# Substitutions in a nanobody against a bacterial dehydratase

The target is a bacterial 4a-hydroxytetrahydrobiopterin dehydratase: MNWEEKDNKLVKDFKFKDFSEAFAFLTRVAILAEKHNHHPEIYNVYNKISLSLTTHDSGSKVTDKDINLAKAIDGLS

The starting binder is a nanobody (VHH) of 114 residues: QVQLVESGGGLVQAEGSLRLSCLVSGDVFNILFIGWYRQAPGKQREFVARIFSKGTINYADSVRGRFTISKDNSKKTLYLQMGSLQPEDTAVYYCRLEGIEDYWGQGTQVTVSS

The two are predicted to dock like this:
Amino acid sequence: MNWEEKDNKLVKDFKFKDFSEAFAFLTRVAILAEKHNHHPEIYNVYNKISLSLTTHDSGSKVTDKDINLAKAIDGLS
Amino acid sequence: QVQLVESGGGLVQAEGSLRLSCLVSGDVFNILFIGWYRQAPGKQREFVARIFSKGTINYADSVRGRFTISKDNSKKTLYLQMGSLQPEDTAVYYCRLEGIEDYWGQGTQVTVSS
């Protein structure tokens, strides 16, 4: 599943085997977000995760900060 | 194999205009955006304009109102119409296609003289 631009955000959905695998992934995302000093919106229900990225400083639109974090998150697979 | 080839650069006087083209060859899937970046001597490469696959267009503040990005899918070509050019627009302009992988062209030089 690839990232899409929607409503001035980069959005991607993820699905895992169970909650613990989904939460482990979120822990790795959190580490990347702190490294990039750029943080996603995170939605999680059981084994499903939705991430949304946008840059508020630029009037809440997609910038290279969002694209770079999205690529780093894809590298966790 | 995906390749991006820029063209249309050159020397132009201030307040002049140029149109850059980027020909995309090869099959590209799951494109997030295609766009233009530029790099002036001694500076980092910076964003200029992009078109997301769903049609949303972004411009850098420094070029908004002067540059227009567009594409022609039948010709697999991305364009950048540059107007009201200033010396600070002097740079190598790169075409970028972001999808599953990130593709860059080799660049085309734009030089704006006073």

Residues are numbered sequentially along each chain, without an antibody numbering scheme. All structures here are generated by a model, and all effects on binding are predicted from them rather than measured.

The target site combines strand residues Glu4, Glu5 and Leu10, helix residues Asp64, Ile67 and Lys71, and loop residues including Asn2, Trp3, Lys61 and Val62. In the binder's CDR1, Leu32 rests against target Glu4 and Leu10, and Phe33 against Ile67. In CDR2, Phe52 lies on target Glu5 and Val62, Thr56 hydrogen-bonds to Glu5, and Arg50 and Lys54 form salt bridges with Asp64 and Glu4, respectively. Framework Tyr37 hydrogen-bonds to target Asp64, while Glu98 and Asp102 of CDR3 pair with target Lys71.

Each trial modifies the template, meaning the best design so far, and is compared with it.

## Trial 1: L32H/F52K/K54R

In this model, L32H/F52K/K54R appears to leave the binder far worse at binding the target. No reliable complex emerges. Binder Leu32 and Phe52, which cover target Leu10 and Val62, both become polar, while arginine keeps the positive charge that pairs with target Glu4. Lost hydrophobic contact is a plausible cause, but the substitutions cannot be separated here.

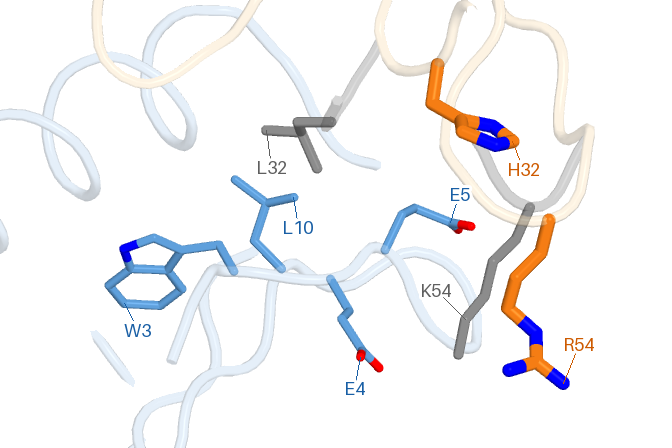
L32H and K54R overlaid on the template complex near target Trp3, Glu4, Glu5 and Leu10, with old side chains gray, new ones orange and target residues blue. Only one of the repeated predictions is pictured each time, with dashes for its possible hydrogen bonds; only those that persist from model to model count as bonds in the text.

## Trial 2: L32F

Once L32F is in the sequence, predicted affinity is much lower. The model cannot place the binder with confidence. Phenylalanine is hydrophobic, like leucine, but larger and flat, which suggests that the space beside target Glu4 and Leu10 selects for shape as well.

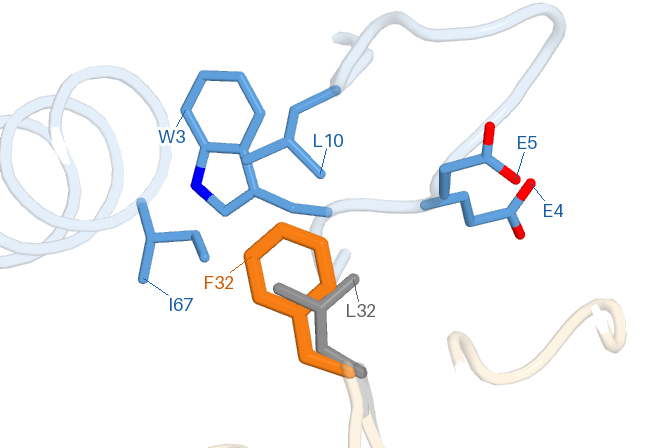
L32F overlaid on the template complex near target Glu4 and Leu10.

## Trial 3: L32P/F33Y

The complex bearing L32P/F33Y is predicted to be far looser than the template's. Its arrangement is uncertain. Proline constrains the CDR1 backbone and lacks leucine's reach toward target Leu10, while tyrosine adds a hydroxyl to the ring that meets target Ile67. Either could be responsible.

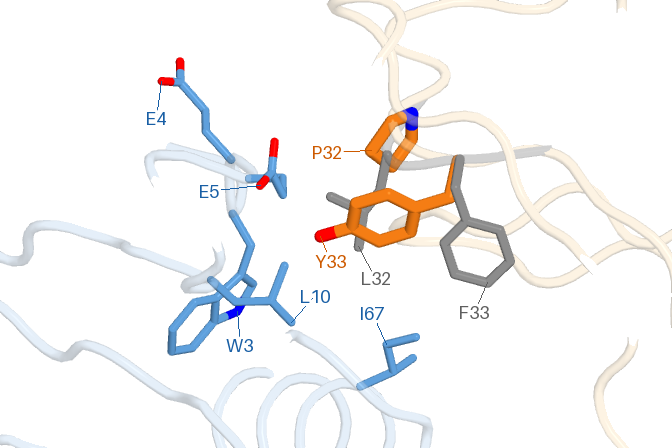
L32P/F33Y overlaid on the template complex near target Glu4, Leu10 and Ile67.

## Trial 4: F33P/F52L/D102G

In this model, F33P/F52L/D102G appears to weaken binding severely. The binder finds no dependable position. It gives up the rings that touch target Ile67 and Val62, along with a carboxylate that pairs with Lys71, so the loss may have several sources.

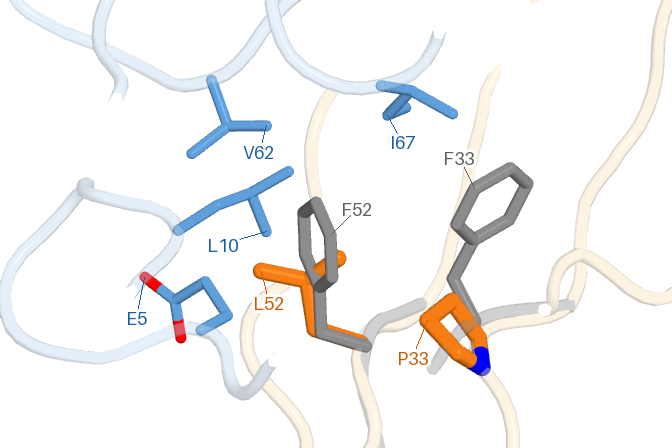
F33P and F52L overlaid on the template complex near target Glu5, Val62 and Ile67.

## Trial 5: N58S

With N58S in the sequence, affinity is expected to be lower. Asn58 of CDR2 only grazes target Val62, whereas the serine hydrogen-bonds to target Glu5 in a shifted complex. Binder Leu32 leaves Glu4 and Leu10 for Trp3, and binder Tyr37 loses its hydrogen bond to Asp64. Binder Arg50 gains a salt bridge to target Glu5 and Phe52 reaches target Leu10, but these gains apparently do not repay the losses.

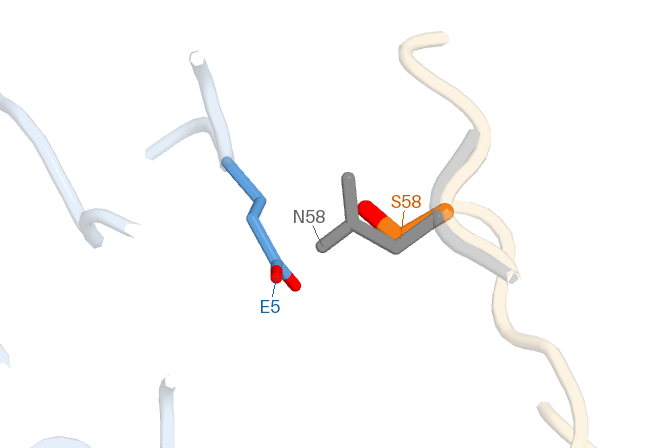
N58S near target Glu5, with the template overlaid on the variant's complex.

## Trial 6: K54S/D102E

The modelled complex bearing K54S/D102E is likely tighter than the template's. Binder position 54 trades a salt bridge with target Glu4 for a hydrogen bond to Glu5, and binder Glu102 keeps the salt bridge to Lys71. A short serine has less flexibility to lose on binding than lysine, and glutamate has more reach than aspartate. Either may help, and both carry forward into the new template.

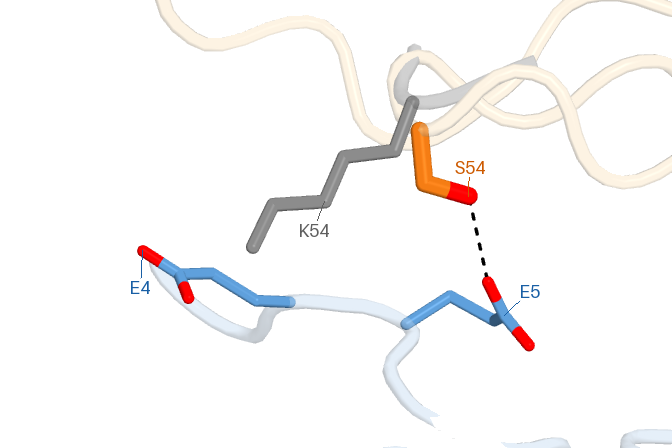
K54S beside target Glu4 and Glu5.

## Trial 7: I100D

In this model, I100D appears to leave the binder better at binding the target. Ile100 of CDR3 makes a main-chain hydrogen bond with target Met1, whereas the aspartate only brushes that residue. The contacts therefore do not explain the gain, although a charged side chain may suit a position largely exposed to water. Asp100 joins the template.

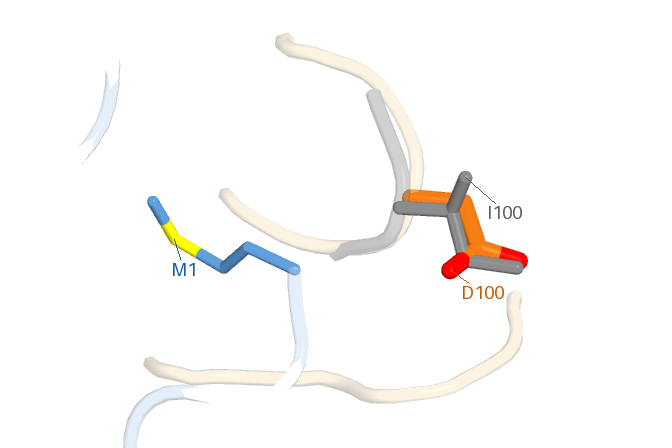
I100D beside target Met1.

## Trial 8: T56S/N58D

Once T56S/N58D is in the sequence, computed affinity is lower. Binder Ser56 keeps the hydrogen bond to target Glu5 but loses threonine's close packing against it. Binder Asp58 lies against target Lys61 and forms a salt bridge with it, and binder Asn30 gains a hydrogen bond to target Asn2. New polar contacts need not be a net gain, perhaps because their groups must first shed water. The template is retained.

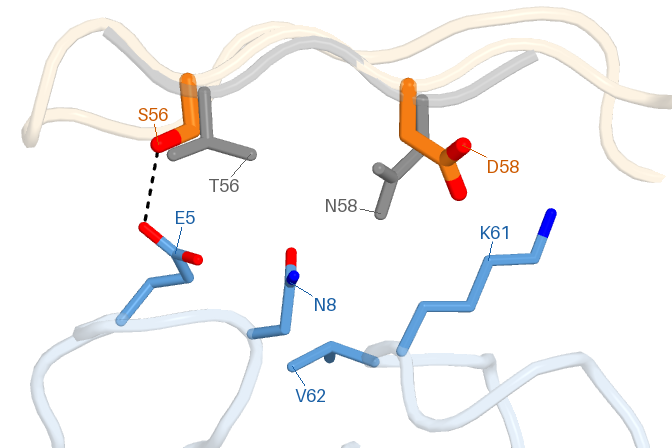
T56S/N58D beside target Glu5, Lys61 and Val62.

## Trial 9: R50L/F52P

The complex bearing R50L/F52P is predicted to be much looser than the template's. The model settles on no clear arrangement. Leucine cannot replace the salt bridge from binder Arg50 to target Asp64, and proline removes the ring over target Glu5 and Val62 while possibly distorting CDR2.

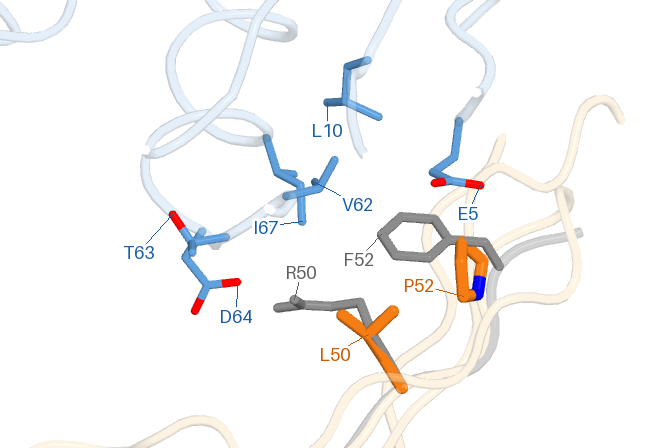
R50L/F52P overlaid on the template complex near target Glu5, Val62 and Asp64.

## Trial 10: S54K/G99A

In this model, S54K/G99A appears to weaken binding. Binder Lys54 regains its salt bridge to target Glu4 at the expense of the hydrogen bond to Glu5. In CDR3, Ala99 preserves glycine's main-chain hydrogen bond with target Met1, but neighboring Glu98 loses contact with that methionine. The result agrees with a preference for serine at position 54, though the added methyl at 99 could also account for it.

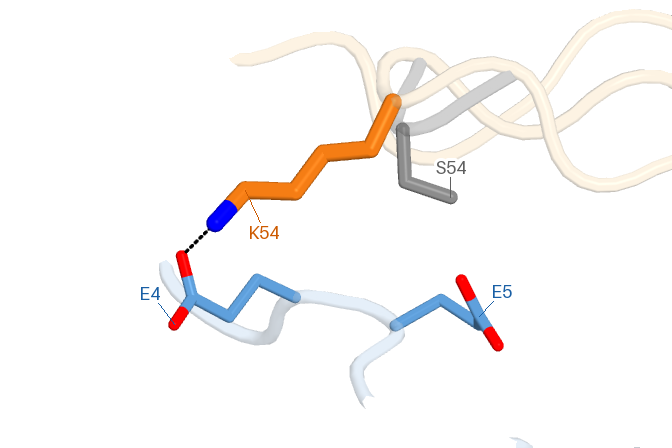
S54K beside target Glu4 and Glu5.

## Trial 11: N58M

With N58M in the sequence, predicted affinity is lower. Methionine settles against target Lys61 and Val62, which the binder's asparagine hardly reaches. The added contact does not explain the loss. Since the serine and aspartate variants also fall short, Asn58 may matter for the shape of CDR2 itself.

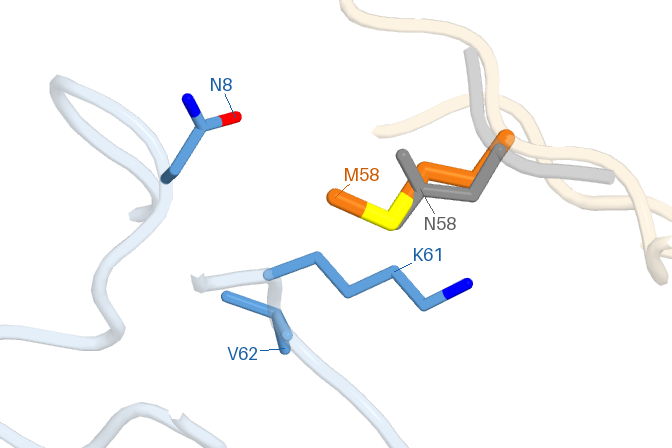
N58M beside target Lys61 and Val62.

## Trial 12: R50L/F52M

The modelled complex bearing R50L/F52M is likely far looser than the template's. Again the binder cannot be placed reliably. Methionine at binder position 52 is hydrophobic and spares the backbone proline's constraint, yet it does not rescue the pair. The flat ring over target Val62 and the charge facing Asp64 are both still missing.

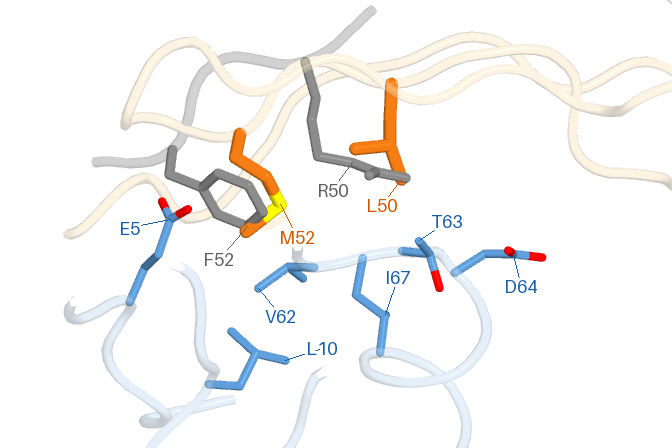
R50L/F52M near target Glu5, Val62 and Asp64.

## Trial 13: F52K

In this model, F52K appears to leave the binder much worse at binding the target. No well-defined complex forms, even though lysine could in principle pair with target Glu5. This isolates one substitution from trial 1 and suggests that binder position 52 needs a broad nonpolar face against target Val62 and the carbon chain of Glu5.

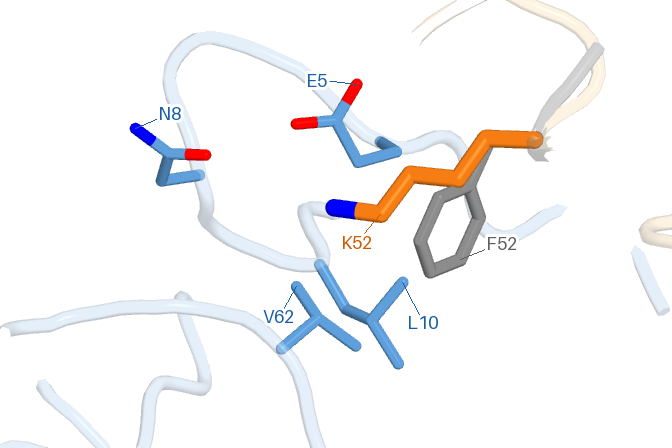
F52K overlaid on the template complex near target Glu5 and Val62.

## Trial 14: R50N

Once R50N is in the sequence, affinity is expected to be lower. The short, neutral asparagine makes no lasting contact with the target, so this position's salt bridge to Asp64 disappears. Binder Glu98 also stops packing against target Lys71. Arginine's length and charge both seem useful, although the complex survives their removal here.

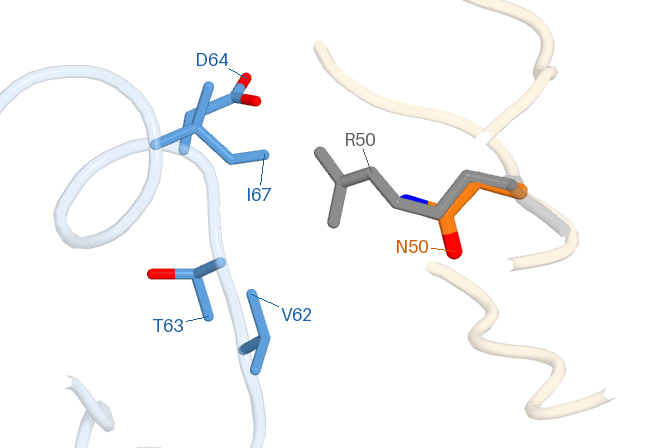
R50N near target Asp64 and Ile67.

## Trial 15: N58R

The complex bearing N58R is predicted to be far looser than the template's. The model offers no trustworthy arrangement. Arginine brings bulk and positive charge near target Lys61, which already lies close to the binder's framework Arg64. Repulsion may explain the severity, but charge cannot be the whole story at binder position 58, where neutral and acidic variants also lose ground.

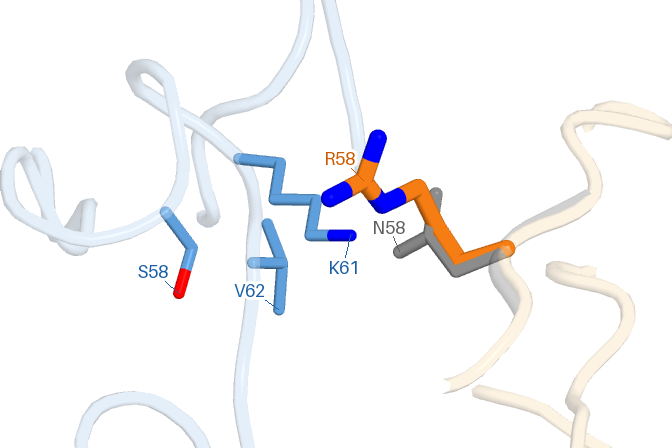
N58R overlaid on the template complex near the target's Ser58, Lys61 and Val62.

## Trial 16: S54K/T56D/E98L

In this model, S54K/T56D/E98L appears to weaken binding. Binder Lys54 again exchanges the hydrogen bond to target Glu5 for a salt bridge to Glu4. Binder Asp56 puts a negative charge beside Glu5 where threonine donates a hydrogen bond. Binder Leu98 still touches target Met1 and Lys71 but cannot form glutamate's salt bridge, and a salt bridge that the template makes between binder Arg96 and target Asp64 is also lost. Poorer charge matching is a likely cause, though no single substitution can be blamed.

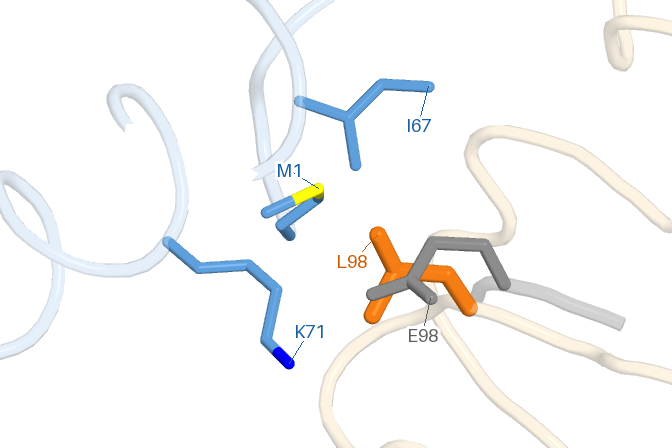
E98L beside target Met1, Ile67 and Lys71.

## Trial 17: L32T/E102L

With L32T/E102L in the sequence, computed affinity is much lower. The binder's position is left unresolved. Threonine is shorter and more polar than the leucine that meets target Met1, Glu4 and Leu10, and binder Leu102 has no charge to offer target Lys71. Either end of the interface may be giving way.

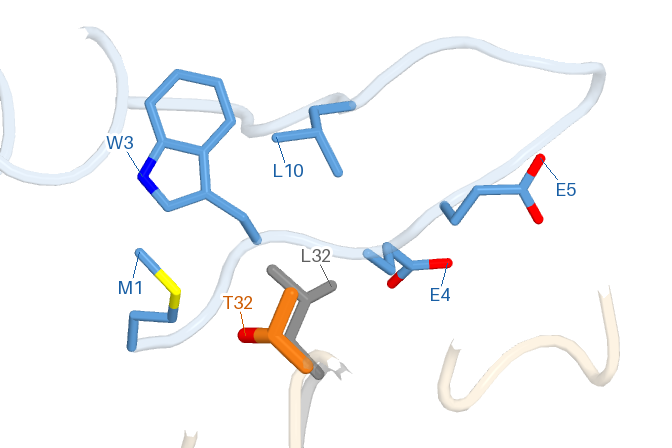
L32T overlaid on the template complex near target Met1, Glu4 and Leu10.

## Trial 18: L32F/R50L

The modelled complex bearing L32F/R50L is likely far looser than the template's. No convincing structure results. L32F alone has the same effect in trial 2, and removing the binder arginine that pairs with target Asp64 brings no apparent relief.

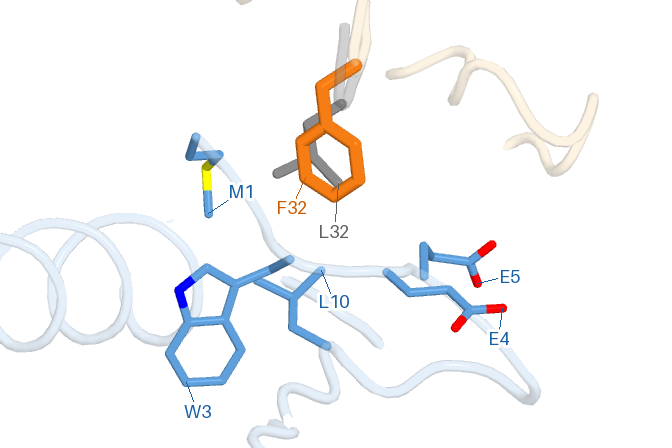
L32F near target Met1, Glu4 and Leu10.

## Trial 19: F29S/N30Y/T56S

In this model, F29S/N30Y/T56S appears to leave the binder better at binding the target. Asn30 of CDR1 only skims target Met1 and Asn2, whereas Tyr30 lies against Asn2 and hydrogen-bonds to the main chain of Trp3. Binder position 29 has no persistent target contact before or after, and Ser56 keeps the hydrogen bond to target Glu5 with less packing. Binder Leu32, Glu98 and Gly99 all release target Met1.

Tyrosine's combination of a broad ring and a hydroxyl is a plausible source of the gain, but it is not tested alone. All three substitutions carry forward, showing that T56S, also present in trial 8, can be part of a better design.

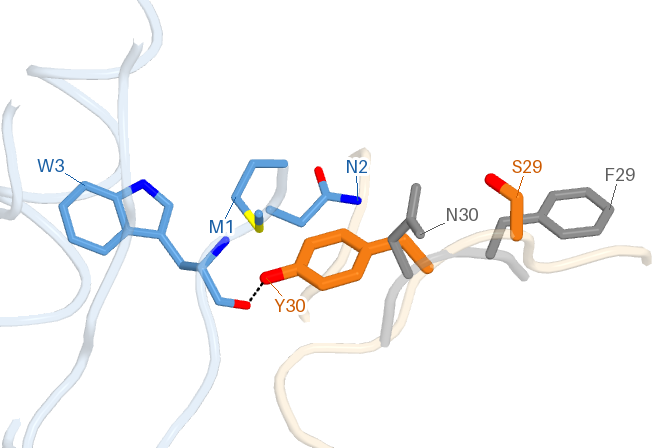
F29S and N30Y near target Met1, Asn2 and Trp3.

## The final design

The best design overall carries F29S/N30Y/K54S/T56S/I100D/D102E. It is predicted to bind far better than the starting nanobody, and its interface is modelled with confidence.

Its sequence is: QVQLVESGGGLVQAEGSLRLSCLVSGDVSYILFIGWYRQAPGKQREFVARIFSSGSINYADSVRGRFTISKDNSKKTLYLQMGSLQPEDTAVYYCRLEGDEEYWGQGTQVTVSS

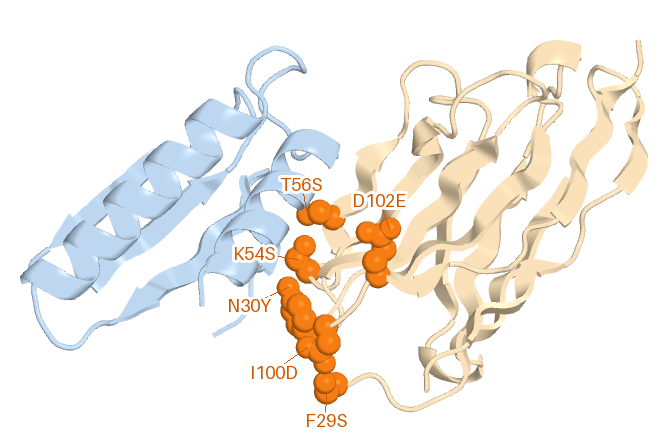
The final complex, with the target pale blue, the binder pale orange and side chains that differ from the start shown as orange spheres.

## What the target wants from a binder

The predictions favor a hydrophobic center of precise shape: binder Leu32 against target Glu4 and Leu10, Phe52 against Glu5 and Val62, and Phe33 against Ile67. Every variant altering one of these suffers a large predicted loss, although only positions 32 and 52 are tested singly.

Around that center, they favor matched polar groups. Target Asp64 takes positive charges from binder Arg50 and Arg96 and a hydrogen bond from Tyr37, while target Lys71 takes the carboxylates of binder Glu98 and Glu102. Small hydroxyl side chains at binder positions 54 and 56 suit target Glu5, and tyrosine at 30 suits target Asn2 and Trp3, though this evidence comes from combined substitutions. Aspartate is preferred to isoleucine at binder position 100.

The predictions argue against extra bulk at binder position 32, lysine at 52, and losing the arginine at 50, and probably against an acid facing target Glu5 or the removal of those facing Lys71. They also favor leaving binder Asn58 alone, since no replacement tried improves the design, even when it adds contacts with the target.